# A minibinder against the helicase ATP-binding domain of Dicer-like protein 2

The binder covers a mixed surface on the helicase ATP-binding domain of Dicer-like protein 2 from Emericella nidulans. At one end lies a hydrophobic patch built around a tryptophan and two valines. The middle is polar, with an arginine, a serine and an aspartate, and at the other end a helix presents a leucine and a second arginine. The 76-residue minibinder lays two helices across this surface.

Target sequence: MFEASLKGNIIVVMGTGSGKTQIALLRIIHELENSDGKLIWFLAPTVPLCLQQHRVISQHIPAVKSRTLLGSDKVELWTEQAVWDAVLEGLQVIVSTPAVLHDAMTHGFVRISRLGLLIFDEAHHCIRKHPTNMIMRNFYHPALQEYGPGAVPRILGLTASAGSSREGLQTIEMNLNSVC

Starting binder sequence: SKEEIYQALLKEFYALVLEKESLAMRAFYLQQLLDAGEADDPELTKETVKTLKKMIKVVQKKMIIVLNQFNEVARQ

All structures and binding effects here are computed, and it would take experiments to confirm them.

## L18->T

Binder L18, on helix 1, only grazes target R67. Carrying L18->T, the binder forms a predicted interaction that is stronger than that of the starting design. T18 hydrogen bonds to R67, while binder Y14 gives up its own bond to that residue. A small hydroxyl side chain probably suits the charged arginine better than leucine does. The mutation is kept.

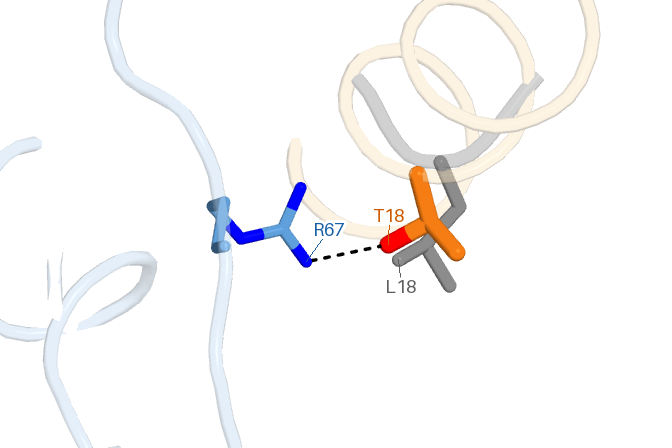
L18->T beside target R67, with the old side chain in gray, the new one in orange and target residues in blue. In every panel, a dashed line is a polar contact in that particular model; the description keeps to bonds found in a majority of the models.

## M63->H

Binder M63, on helix 2, rests against target D73. For predicted binding, M63->H is very harmful compared with the best design so far. No reliable placement emerges for this variant, so its contacts are unknown. A rigid, polar ring may fit poorly where flexible methionine lies. M63 stays.

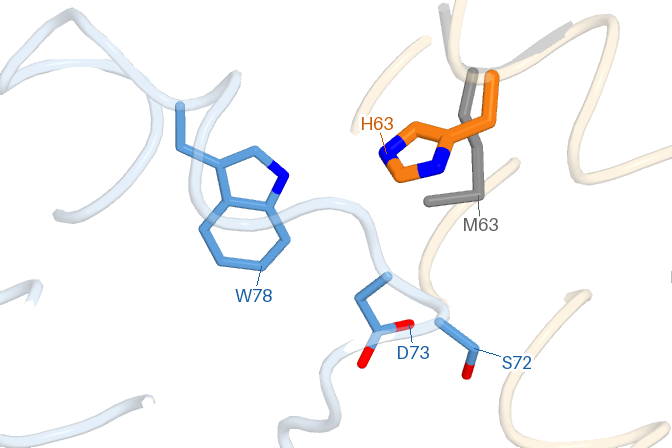
M63->H with target S72, D73 and W78.

## M63->Q

Glutamine replaces the same binder methionine next to target D73. Computed binding places M63->Q far below the best design so far, and again the complex cannot be modelled with confidence. Glutamine is flexible and similar in length to methionine, so the two substitutions together suggest that nonpolar character matters here. M63 is retained.

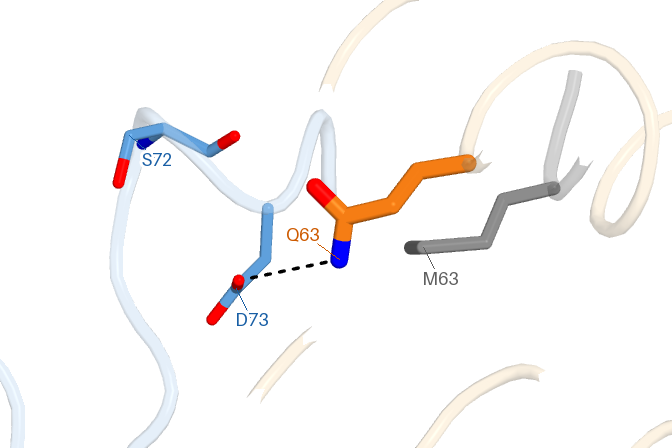
M63->Q with target S72 and D73.

## F28->L

Binder F28, on helix 1, covers target P48, L51 and Q52. The F28->L variant is predicted to bind less tightly than the best design so far. Leucine reaches L51 and Q52 but misses P48. Elsewhere, binder A24 settles against L51, and binder E21 loses its salt bridge to target R67. The broader aromatic ring probably covers this target helix better, and F28 stays.

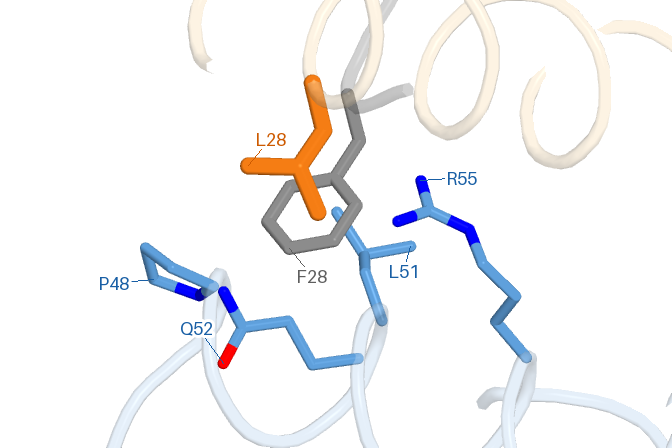
F28->L with target P48, L51, Q52 and R55.

## Y29->E

Binder Y29, on helix 1, lies against target R55. Relative to the best design so far, Y29->E makes the modelled interaction stronger. Glutamate keeps the contact with R55. No salt bridge appears, but a negative charge near the arginine is a plausible source of the gain. E29 is carried forward with T18.

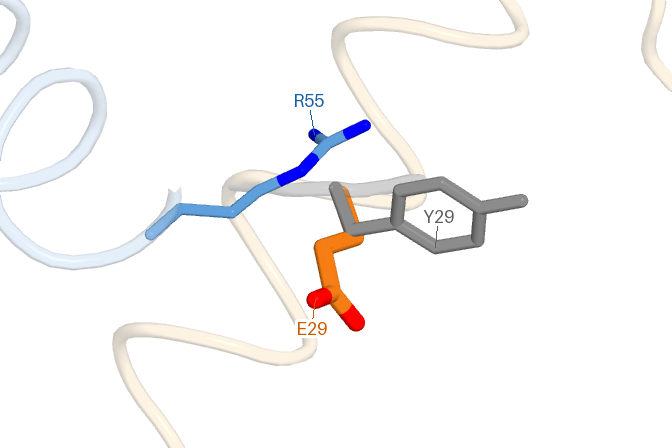
Y29->E beside target R55.

## L67->V

Binder L67, on helix 2, nestles among target L77, W78 and V83. L67->V is expected to leave the binder holding the target far less tightly than the best design so far. The variant has no dependable bound arrangement to inspect. Valine is shorter and less favorable in a helix, and it may fail to reach the hydrophobic patch. L67 stays.

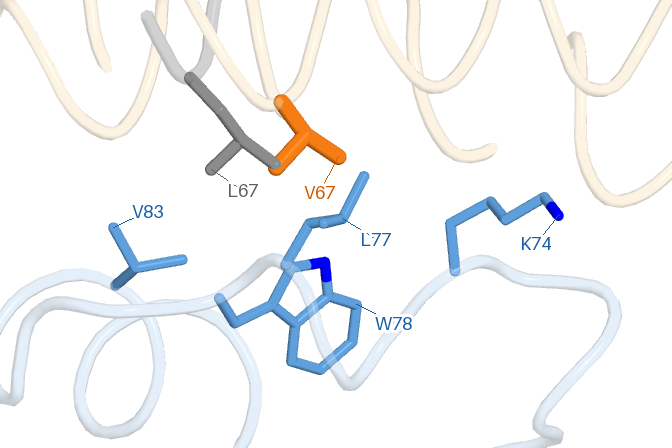
L67->V with target K74, L77, W78 and V83.

## F70->H

Binder F70, on helix 2, contacts target E80 and V83. With F70->H, the binder forms a weaker predicted interaction than the best design so far. Histidine still meets E80 but loses V83, which suggests that nonpolar contact with the valine is the useful part of this position. The mutation is dropped.

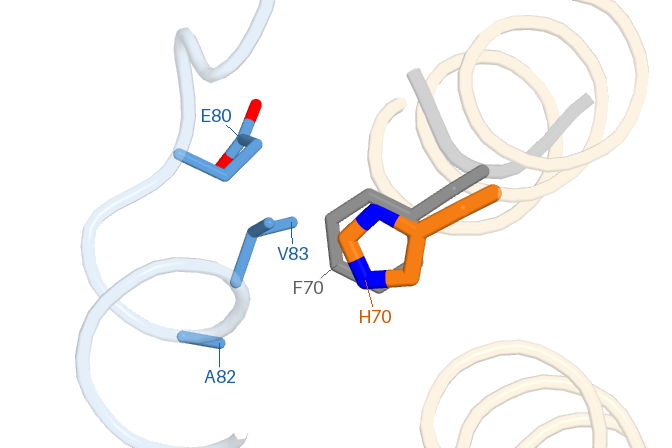
F70->H with target E80, A82 and V83.

## A24->D

Binder A24, on helix 1, makes only marginal contact with target L51. For computed binding, A24->D is highly beneficial compared with the best design so far.

The contacts do not explain this result. D24 sits near target D73, where like charges should repel. Binder V17 gains a backbone hydrogen bond to target R67, but binder T18 and E21 lose hydrogen bonds to target R67 and T68, respectively, and binder Q60 no longer leans on target K74. D24 joins T18 and E29.

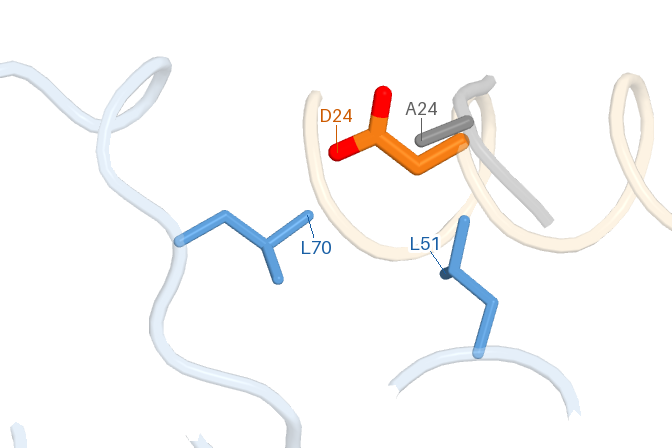
A24->D with target L51 and L70.

## F13->W

Binder F13, on helix 1, sits on the hydrophobic patch formed by target W78, V83 and V87. The prediction places F13->W far below the best design so far. Tryptophan touches the same residues, and binder T18 regains its hydrogen bond to target R67, so the contacts offer no clear cause. The larger ring may crowd the site. F13 stays.

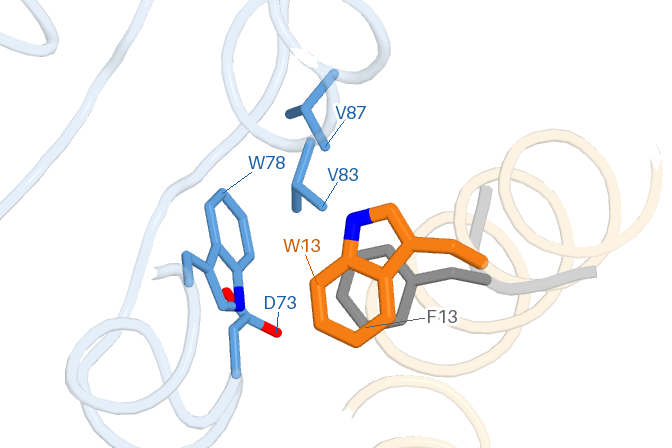
F13->W with target D73, W78, V83 and V87.

## N71->T

Binder N71, on helix 2, hydrogen bonds to target T79 and to the backbone of target L77. The modelled N71->T complex is less tight than that of the best design so far. Threonine makes neither bond and only brushes target T79 and E80. Binder V17 also loses contact with target W78, although binder T18 bonds to target R67 again. The longer amide probably reaches partners that threonine cannot, and N71 is retained.

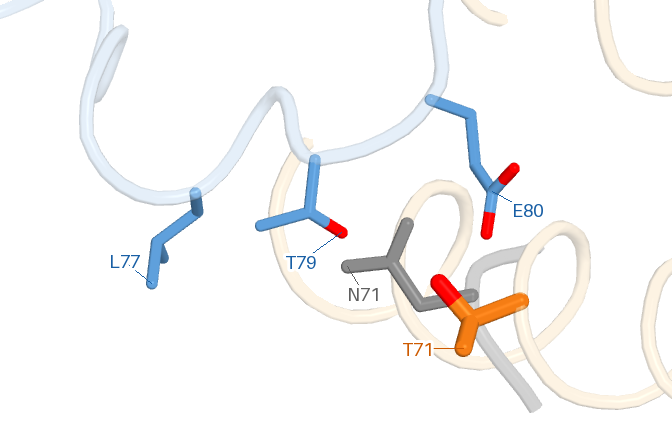
N71->T with target L77, T79 and E80.

## E21->N

Binder E21, on helix 1, lies along target R67, forms a salt bridge with it and hydrogen bonds to the backbone of target T68. Relative to the best design so far, E21->N makes the predicted interaction neither stronger nor weaker. Asparagine still touches R67 and bonds to T68, while binder L10 loses contact with target A86. A neutral polar group seems able to stand in for the charge. The mutation is not adopted.

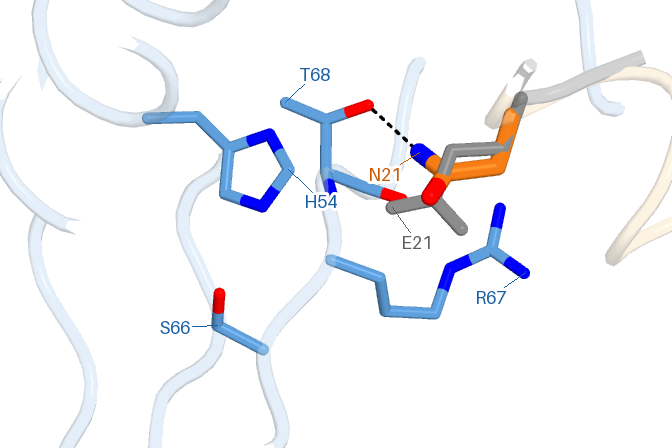
E21->N with target H54, S66, R67 and T68.

## Q32->W and L67->F

Binder Q32, on helix 1, lightly touches target Q52, and binder L67 contacts target L77, W78 and V83. Together, Q32->W and L67->F are expected to leave binding far weaker than in the best design so far.

W32 finds no stable partner, while F67 keeps the leucine's neighbors. Binder F13 and A74 lose contact with target V87 and E80, respectively, and binder N71 loses its bond to target T79. A bulky F67 may push the surrounding interface apart, but neither mutation is tested alone. Both are dropped.

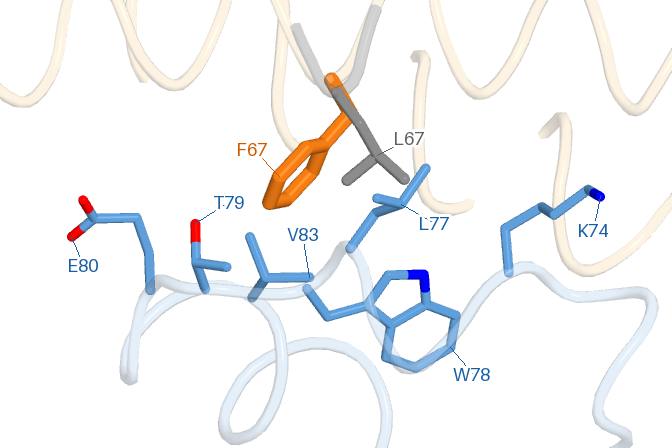
L67->F with target K74, L77, W78, T79, E80 and V83.

## K20->N

Binder K20, on helix 1, lies against target S72 and D73, with a hydrogen bond to the first and a salt bridge to the second. Carrying K20->N, the binder forms a computed interaction that matches that of the best design so far. Asparagine hydrogen bonds to D73 and the S72 backbone. Binder D24 also bonds to S72, and binder Q60 and M63 gain contact with target K74. These additions may offset the lost salt bridge. K20 stays.

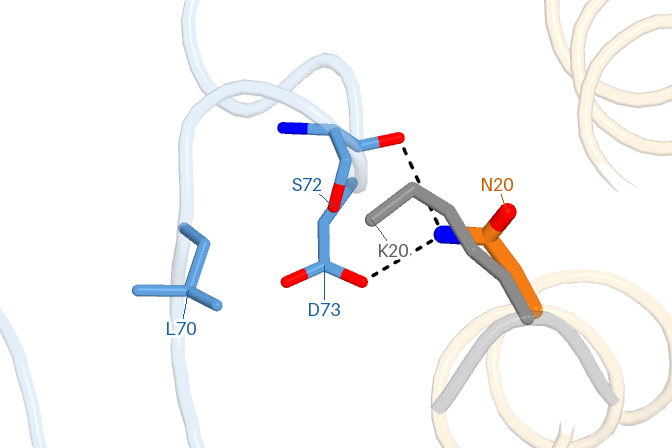
K20->N with target L70, S72 and D73.

## Y14->V and F70->I

Binder Y14, on helix 1, now rests on target A86 and V87, and binder F70 on target E80 and V83. For predicted binding, Y14->V with F70->I is beneficial compared with the best design so far.

V14 keeps both of the tyrosine's contacts, and I70 keeps only V83. Binder T18 recovers its hydrogen bond to target R67, while binder V17 and E21 lose theirs to R67 and the target T68 backbone, respectively. Compact aliphatic side chains may fit the edge of the hydrophobic patch better, though the gain cannot be assigned to either mutation. Both are carried forward.

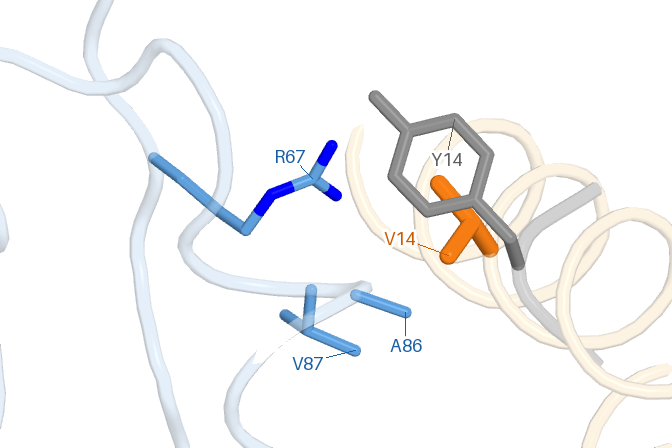
Y14->V with target R67, A86 and V87.

## L10->I

Binder L10, on helix 1, touches target A82, V83 and A86. Modelled binding puts L10->I level with the best design so far. Isoleucine retains only A82, and binder L67 loses contact with V83, while binder E21 regains its bond to the backbone of target T68. These changes may roughly cancel. L10 stays.

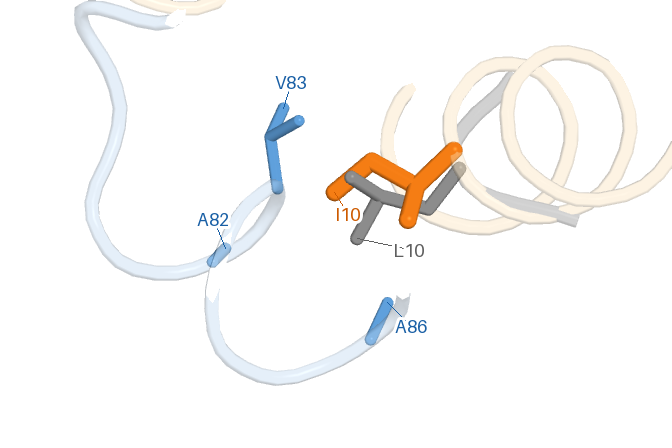
L10->I with target A82, V83 and A86.

## The best design: Y14->V, L18->T, A24->D, Y29->E and F70->I

The best design overall carries these five mutations and is predicted to bind far more tightly than the start, with a confidently modelled interface.

Final binder sequence: SKEEIYQALLKEFVALVTEKESLDMRAFELQQLLDAGEADDPELTKETVKTLKKMIKVVQKKMIIVLNQINEVARQ

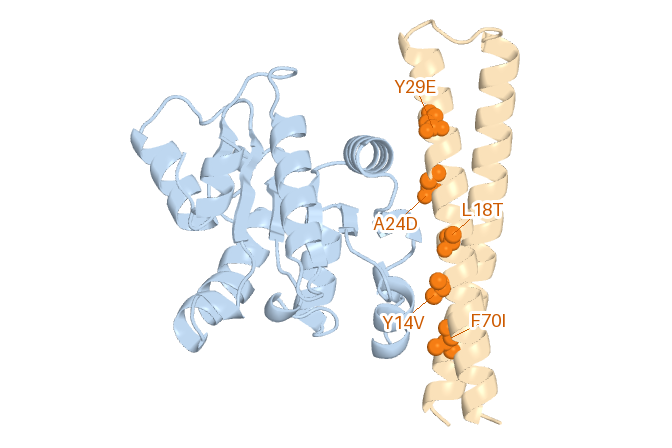
The whole final complex, with the target in pale blue, the binder in pale orange and the side chains that differ from the start as orange spheres.

## What this target wants from a binder

On the hydrophobic patch around target W78, V83 and V87, the predictions favor nonpolar side chains of well-matched size: binder F13 and L67 at the center, leucine or isoleucine at position 10, and V14 paired with I70 at the edge. Nearby, they favor methionine at binder position 63 and the hydrogen-bonding amide of N71.

The polar middle is more tolerant. Binder positions 20 and 21 do about as well with asparagine as with their salt-bridging residues, and threonine is preferred to leucine at 18, beside target R67. Aspartate at 24 is strongly favored over alanine, for reasons that remain unclear. At the far end, the predictions favor aromatic binder F28 over target P48 and L51, and acidic binder E29 beside target R55.

They argue against histidine or glutamine at binder position 63, valine at 67, tryptophan at 13, and W32 combined with F67. Leucine at 28, histidine at 70 and threonine at 71 carry smaller but clear predicted costs.